Side chain swaps in a minibinder against a bacterial cupin

The target was a bacterial Cupin type-2 domain-containing protein.

Target sequence: MTLPQIRRVVTGHDQQGAAIISSDGPLSTVSELAAIPGTFFHEIWSTQAAPARIDNGPDPTIGPLRLPPPPNGSRIRFVDIPPDTEDFLRNGATRMKAAFSEIGDPHASTVTTESPHPLMHRTETIDYGIVISGEVTLVLDKGTADLKAGDVVIQRGTNHAWANRSDRPCRMLFILVDGKFGPEANPTRDS

Starting binder sequence: SEEEDEEELSNEVALLRIAMLYLLENGPSMSEEEMDEYSDAAVKFLDDFLDRRAARRAARAAQ

Co-folded model of the target and the binder:
């Protein structure tokens, strides 16, 4: 079963300051990354500052996919997570190579010898996650939560993964807010 | 059990998906050596997991 197309309505102000609809139509900024086939990112909006600038500015979703929110900003997207398969694991190395080829930009930036563990991932954000349709399991360092449509998750910069143990896609709504870790989030760090 | 095996598989897929996103976000800022080390570690982890899974399934089928 295919998931429905997403309608996006964006409001704004005319030259007299009256509220108007600036655009209304199907969301066209949809990406599938070769490294994670079957996962679709539907980019809805982003803000670039806190407080957010309220204006008639251009659509911030135009351009290359960016996963984190802008510094001091936010990002909202739908993510369609396909059922988990053994085939995805068997092709893992090939997809890593494909992902690096898609990046295609060697940087001079040097990461220190403190590379993260291959399967660990956390971001300096507060994430609001809502299950729109289907089901998903949140997997943390310690513990899991099985979630269904309507359930809400607040992620406070935690290591996590989203497992889809069902036989159908799960659509998640994510709102990411740029943040800063407090000391309890990094107990092993000297800060 | 088969249920435990499938939950374990699902967890590994989920973790690999996150690792791929990490690579896409951070790969351009990694040195070639760091990238190779990360990729080698991930591939070894995946291969070891798949080998253990195959061995358990083969043992189960032999019973």
């Amino acid at each position: 079963m295919t998931l429905p197309q997403i309608r996006r309505v964006v409001t704004g102000h005319d030259q007299q300051g009256a509220a108007i609809i600036s655009s209304d139509g199907p969301l066209s900024t949809v990406s599938e990354l070769a490294a994670i086939p079957g996962t679709f990112f539907h980019e809805i909006w982003s803000t670039q500052a806190a407080p957010a600038r309220i204006d008639n500015g251009p659509d911030p979703t135009i351009g290359p996919l960016r996963l984190p929110p802008p510094p001091n900003g936010s990002r909202i997207r739908f993510v369609d997570i396909p059922p988990d398969t053994e085939d995805f694991l068997r092709n893992g190395a090939t997809r890593m190579k494909a992902a690096f080829s898609e990046i295609g930009d060697p940087h001079a930036s040097t990461v220190t010898t403190e590379s993260p563990h291959p399967l660990m991932h956390r971001t300096e954000t507060i994430d609001y996650g809502i299950v729109i349709s289907g089901e998903v399991t949140l997997v943390l360092d310690k513990g899991t939560a099985d979630l269904k449509a309507g359930d809400v998750v607040i992620q406070r910069g935690t290591n996590h993964a989203w497992a889809n143990r069902s036989d159908r896609p799960c659509r998640m709504l994510f709102i990411l807010v740029d943040g800063k870790f407090g000391p309890e989030a990094n107990p092993t760090r000297d800060s | 059990s088969e249920e435990e095996d499938e939950e374990e598989l699902s967890n590994e897929v989920a973790l690999l998906r996150i690792a791929m996103l990490y690579l896409l976000e951070n790969g351009p800022s990694m040195s070639e050596e760091e990238m190779d080390e990360y990729s080698d570690a991930a591939v070894k982890f995946l291969d070891d997991f798949l080998d253990r899974r195959a061995a358990r399934r083969a043992a189960r089928a032999a019973q």

All structures and binding changes here were computed rather than measured, and reflect how a structure prediction model rated each variant's interface.

The first trial made the binder swaps M20->R/E34->V. M20, in helix 1, lay against target A35, I36, G92, R95 and M96, while E34, in helix 2, touched target V111. The pair was expected to hurt binding badly, so the start remained the parent. No reliable pose emerged, though arginine may have been unwelcome beside the target's positive R95.

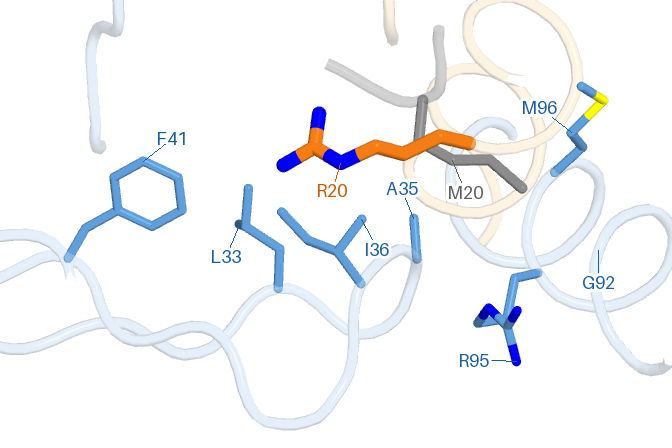
M20->R overlaid on the parent's pose near target I36, R95 and M96, with the old side chain gray, the new one orange and target residues blue. These views use one predicted model apiece and draw its polar contacts as dashes; the text goes by what most predictions agree on, which may be fewer bonds.

Next came E34->Q/V43->D, changing the glutamate against target V111 and a valine that grazed target A93. This too was predicted to hurt greatly. The binder could not be placed with confidence, leaving the cause open.

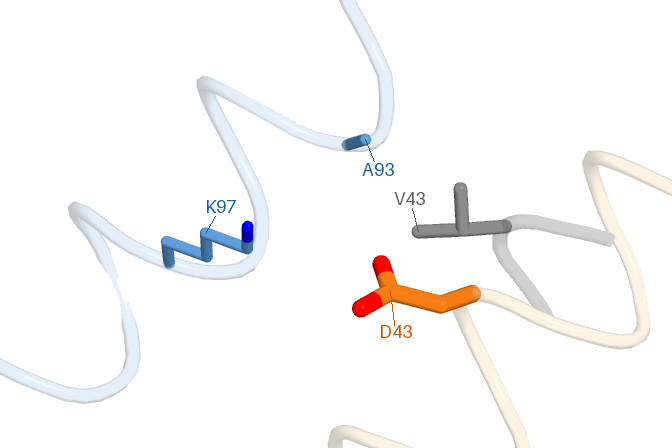
V43->D beside target A93 and K97.

In I18->N/F45->R, the old isoleucine rested on target H121 and A161, and the phenylalanine on target L119. The swaps were expected to help, and this variant became the parent. N18 kept those neighbours and added a hydrogen bond to the backbone of target H160, while R45 only brushed L119. An amide satisfying a backbone polar group could explain the gain, although neither swap was tested alone.

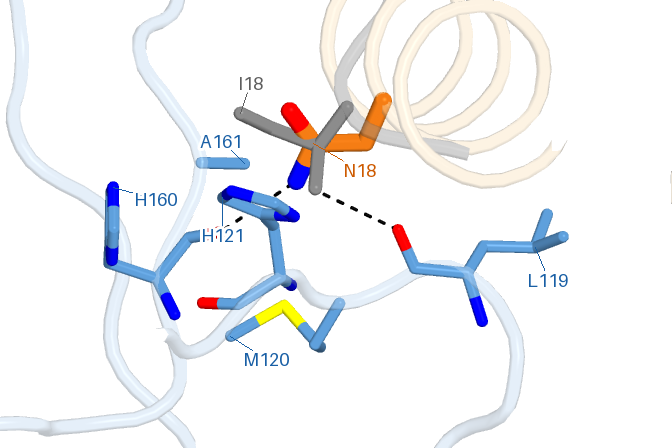
I18->N among target H121, H160 and A161.

E12->I/N26->F replaced a glutamate lying on target L89 and an asparagine with no steady partner. The model expected a large loss and gave no dependable pose. Both swaps made polar positions greasy, which may be costly where side chains remain in water.

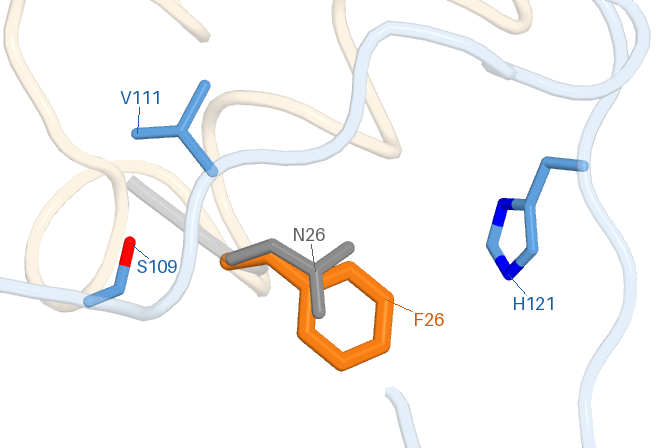
N26->F near target S109, V111 and H121.

L15->W/L21->M altered two helix 1 leucines, the first touching target M120 and the second target I36, F41 and L67. Predicted binding hardly moved, and the parent was kept. W15 reached target V139, N159, H160 and A161, while M21 retained the leucine's partners. Both sites apparently had room for another hydrophobic shape.

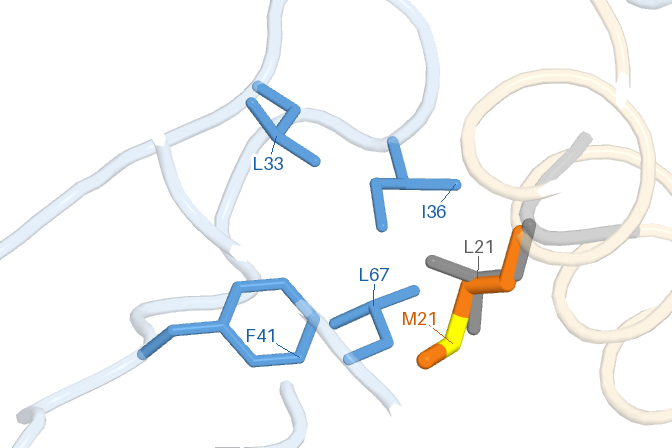
L21->M with target I36, F41 and L67.

A14->K/R17->A changed an alanine against target A163 and an arginine that touched target I36, formed a salt bridge with D84 and hydrogen bonded to the W162 backbone. It was expected to hurt severely. Without a trustworthy pose, losing the arginine's polar bonds and crowding the alanine's site were both plausible causes.

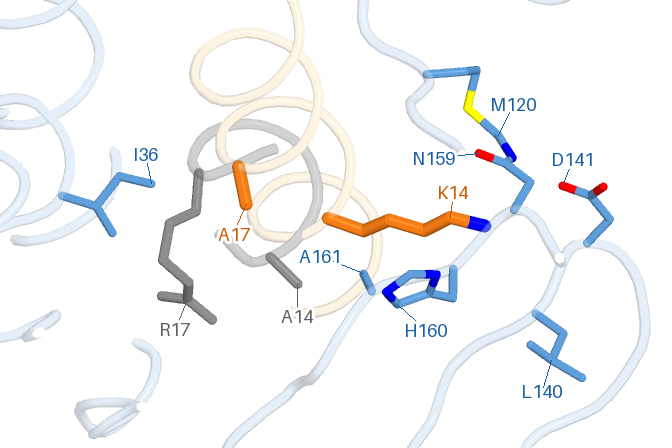
A14->K/R17->A near target I36, H160 and A161.

In V13->I/P28->V, the original valine sat against target D84, F88 and L89, and the proline against target P106. Predicted binding fell steeply, and the binder's placement was uncertain. Isoleucine may have been too bulky, or removing proline may have altered the turn out of helix 1.

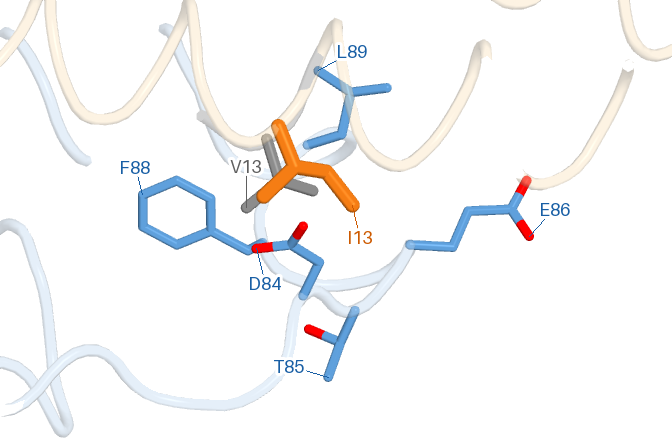
V13->I beside target D84, F88 and L89.

A14->Y/A19->K/L23->M involved A14 on target A163, A19 just reaching target M96, and L23 on target M96 and F100. Together the swaps were expected to do considerable harm, with no convincing pose. Both large replacements for A14 had now fared poorly, suggesting limited space there, though neither came alone.

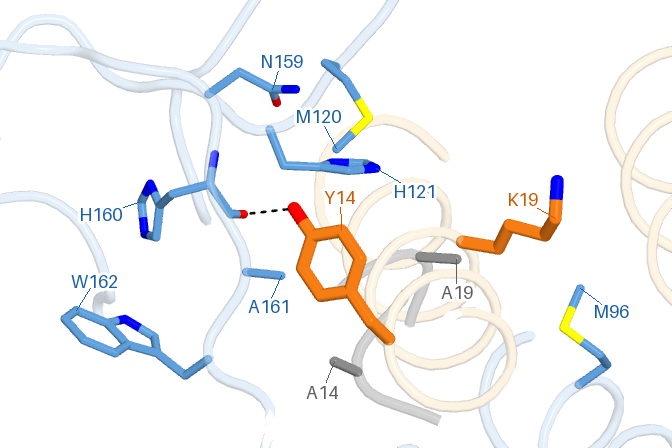
A14->Y/A19->K with target M96, A161 and W162.

M20->L/E25->K replaced the methionine among target A35, I36, F88, R95 and M96, and a glutamate on target L67 and P68. The combination was predicted to hurt markedly. No reliable structure was available to distinguish the effect of leucine's branching from that of the charge reversal.

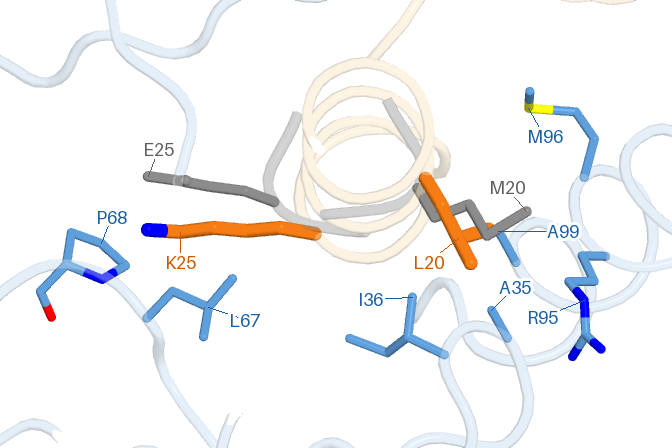
M20->L/E25->K overlaid on the parent's pose near target I36, L67, P68 and M96.

The following trial was S10->E/L24->H/S29->N. S10 hydrogen bonded to target D84 and touched R165, L24 met target L33, A99 and E102, and S29 skimmed target V111. Expected binding dropped sharply, and the pose was unresolved. A glutamate beside the target's negative D84 could have traded a hydrogen bond for repulsion.

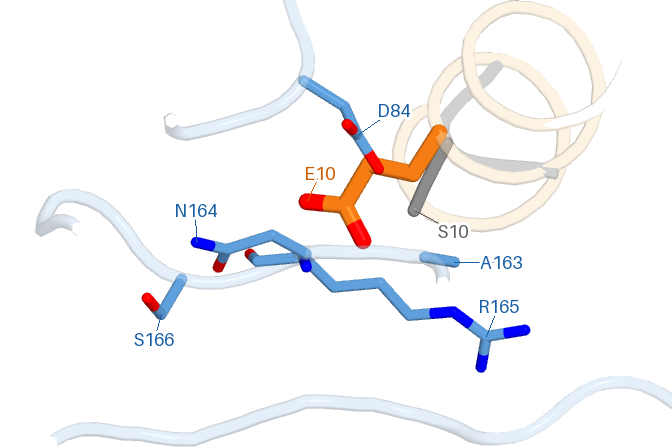
S10->E overlaid on the parent's pose near target D84 and R165.

M35->V/L46->V shortened two helix 2 side chains, one on target F100 and the other on target L89 and G92. This was expected to help greatly, and the variant became the parent. V35 lightly touched target F100, I103 and G104, and V46 kept L89. Elsewhere, binder M30 gained a backbone-to-backbone hydrogen bond with target D105, while binder M20 and E32 reached target F100 and G104, respectively. The smaller side chains perhaps let the binder settle closer to this target loop.

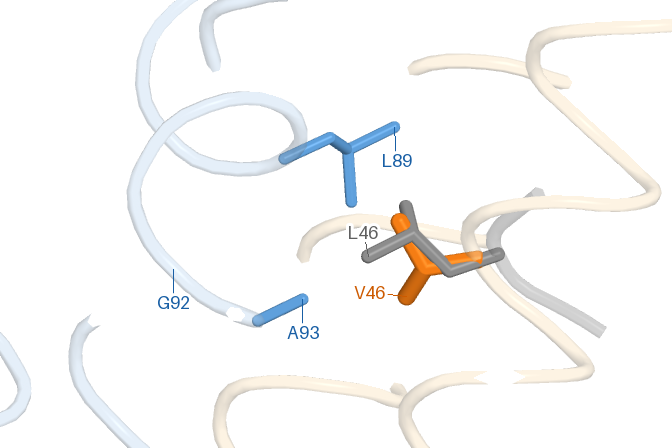
L46->V beside target L89, G92 and A93.

In E12->K/N18->M/E25->K, E12 had touched target L89, and E25 had met target P68 and hydrogen bonded to the L67 backbone. N18 had by now bonded to the backbones of target L119 and H160. The trio was expected to hurt. K12 still touched L89, K25 kept only P68, and M18 lay on target H160 and A161 without hydrogen bonds. Losing those backbone bonds was a likely cost.

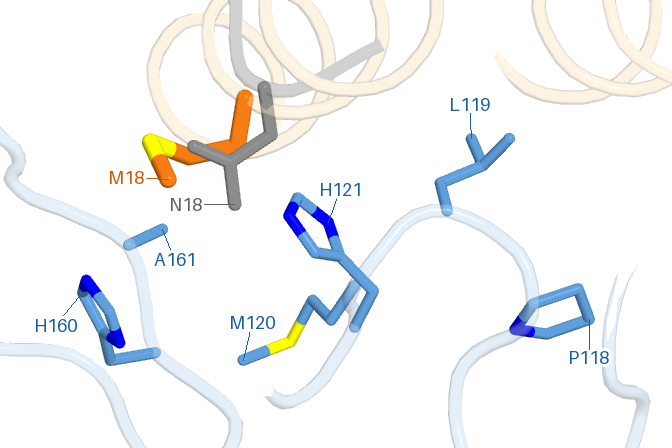
N18->M among target L119, H160 and A161.

E12->D/R45->K preserved the charges of residues resting on target L89 and L119, respectively. It was predicted to hurt binding a great deal. Both new side chains kept the same partners, so the contacts did not explain the loss.

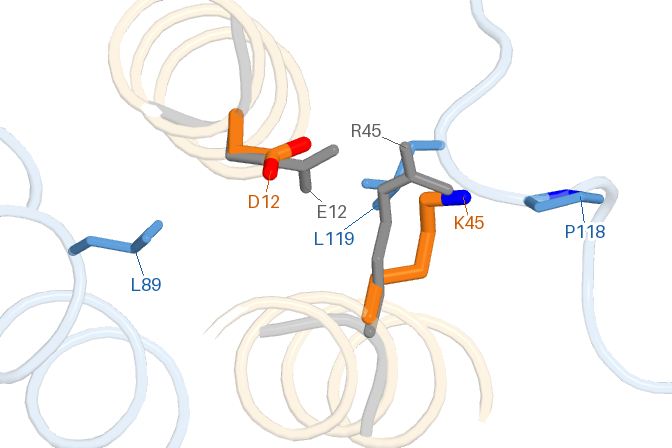
E12->D/R45->K with target L89, P118 and L119.

V35->I/S39->Y enlarged a valine that grazed target F100, I103 and G104 and a serine on target M96. Substantial harm was expected. Y39 made extensive contact, including hydrogen bonds to the backbones of target A93, M96 and K97, while I35 only brushed F100. However, binder M30 lost its bond to target D105, and binder E32 left target G104. The added bulk may have pushed that loop away.

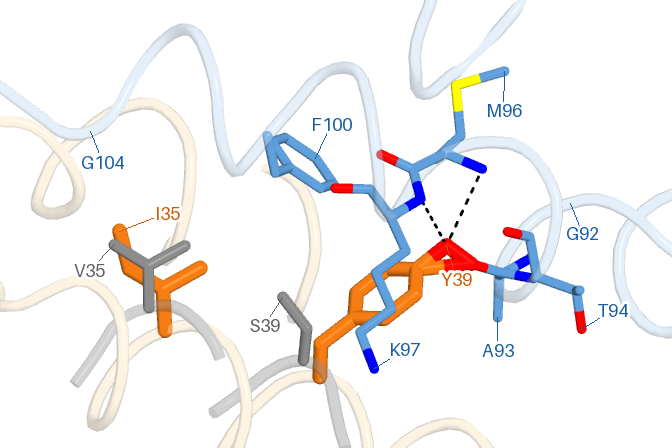
V35->I/S39->Y near target A93, M96, K97 and F100.

M20->E/E32->F/L50->F spanned both helices. M20 sat among target A35, I36, F88, G92, M96 and F100, E32 on target G104 and P106, and L50 on target L89 and R90. The set was expected to help and was carried forward. E20 hydrogen bonded to the backbones of target A34 and A35, F32 extended its contact to target E102 and I103, and F50 added target E86. Glutamate can accept hydrogen bonds from backbone amides, unlike the arginine and leucine side chains tried there, but the broader aromatic contacts may also have contributed.

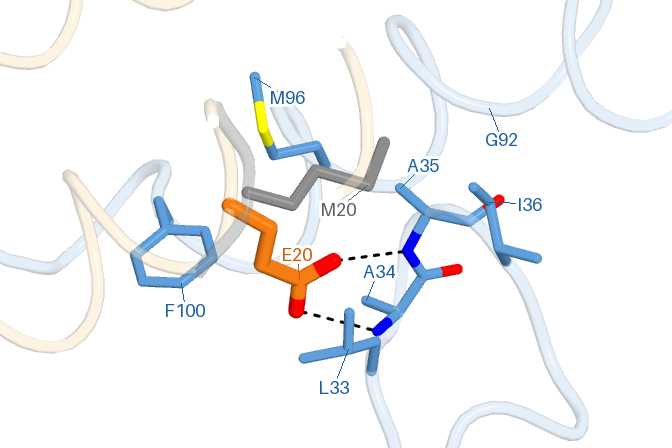
M20->E with target A34, A35, M96 and F100.

R45->Y/F50->Y replaced the arginine on target L119 and the phenylalanine on target E86, L89 and R90. The tyrosines were expected to hurt heavily, and the parent stayed. Y45 kept L119, while Y50 hydrogen bonded to E86 but lost R90. Binder L9, L16 and Y38 also lost target L89, A35 and H117, respectively, hinting at a shift that outweighed the new bond.

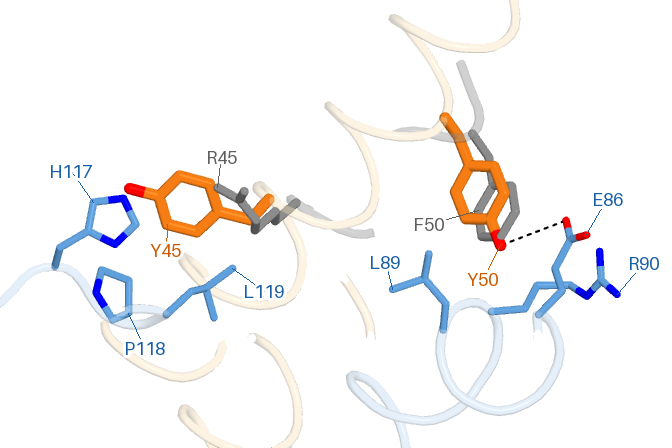
R45->Y/F50->Y near target E86, L89, R90 and L119.

The best design overall combined I18->N/F45->R, M35->V/L46->V and M20->E/E32->F/L50->F. It had a confidently modelled interface and was predicted to bind far better than the start.

Final binder sequence: SEEEDEEELSNEVALLRNAELYLLENGPSMSFEEVDEYSDAAVKRVDDFFDRRAARRAARAAQ

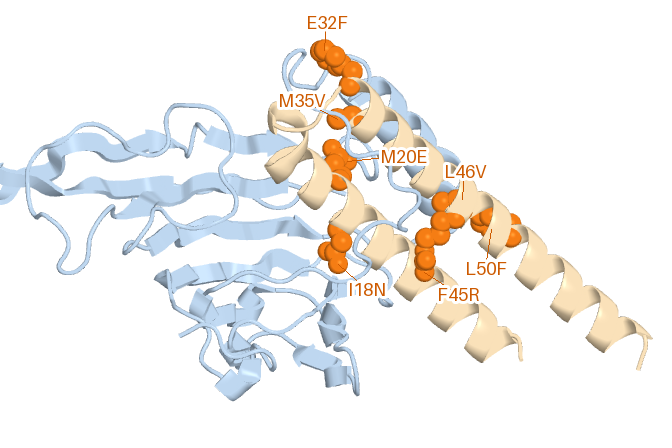
The final complex, with the target pale blue, the binder pale orange and side chains that differ from the start as orange spheres.

Against this target, the predictions favored well-placed polar groups on the binder's first helix: S10 and R17 at target D84, and N18 and E20 bonding to target backbone. Around them, the preferred design kept compact V13 and A14, and hydrophobic side chains at 15, 21 and 23. On the second helix, the predictions favored small valines at 35 and 46, phenylalanines at 32 and 50, and arginine at 45, with nearby M30 close enough to bond to target D105.

Because the swaps came in groups, the warnings are tentative. The predictions disfavored variants that added bulk at binder positions 14 or 39, removed the hydrogen-bonding side chains at 10, 17 or 18, or replaced the glutamates at 12, 25 or 34.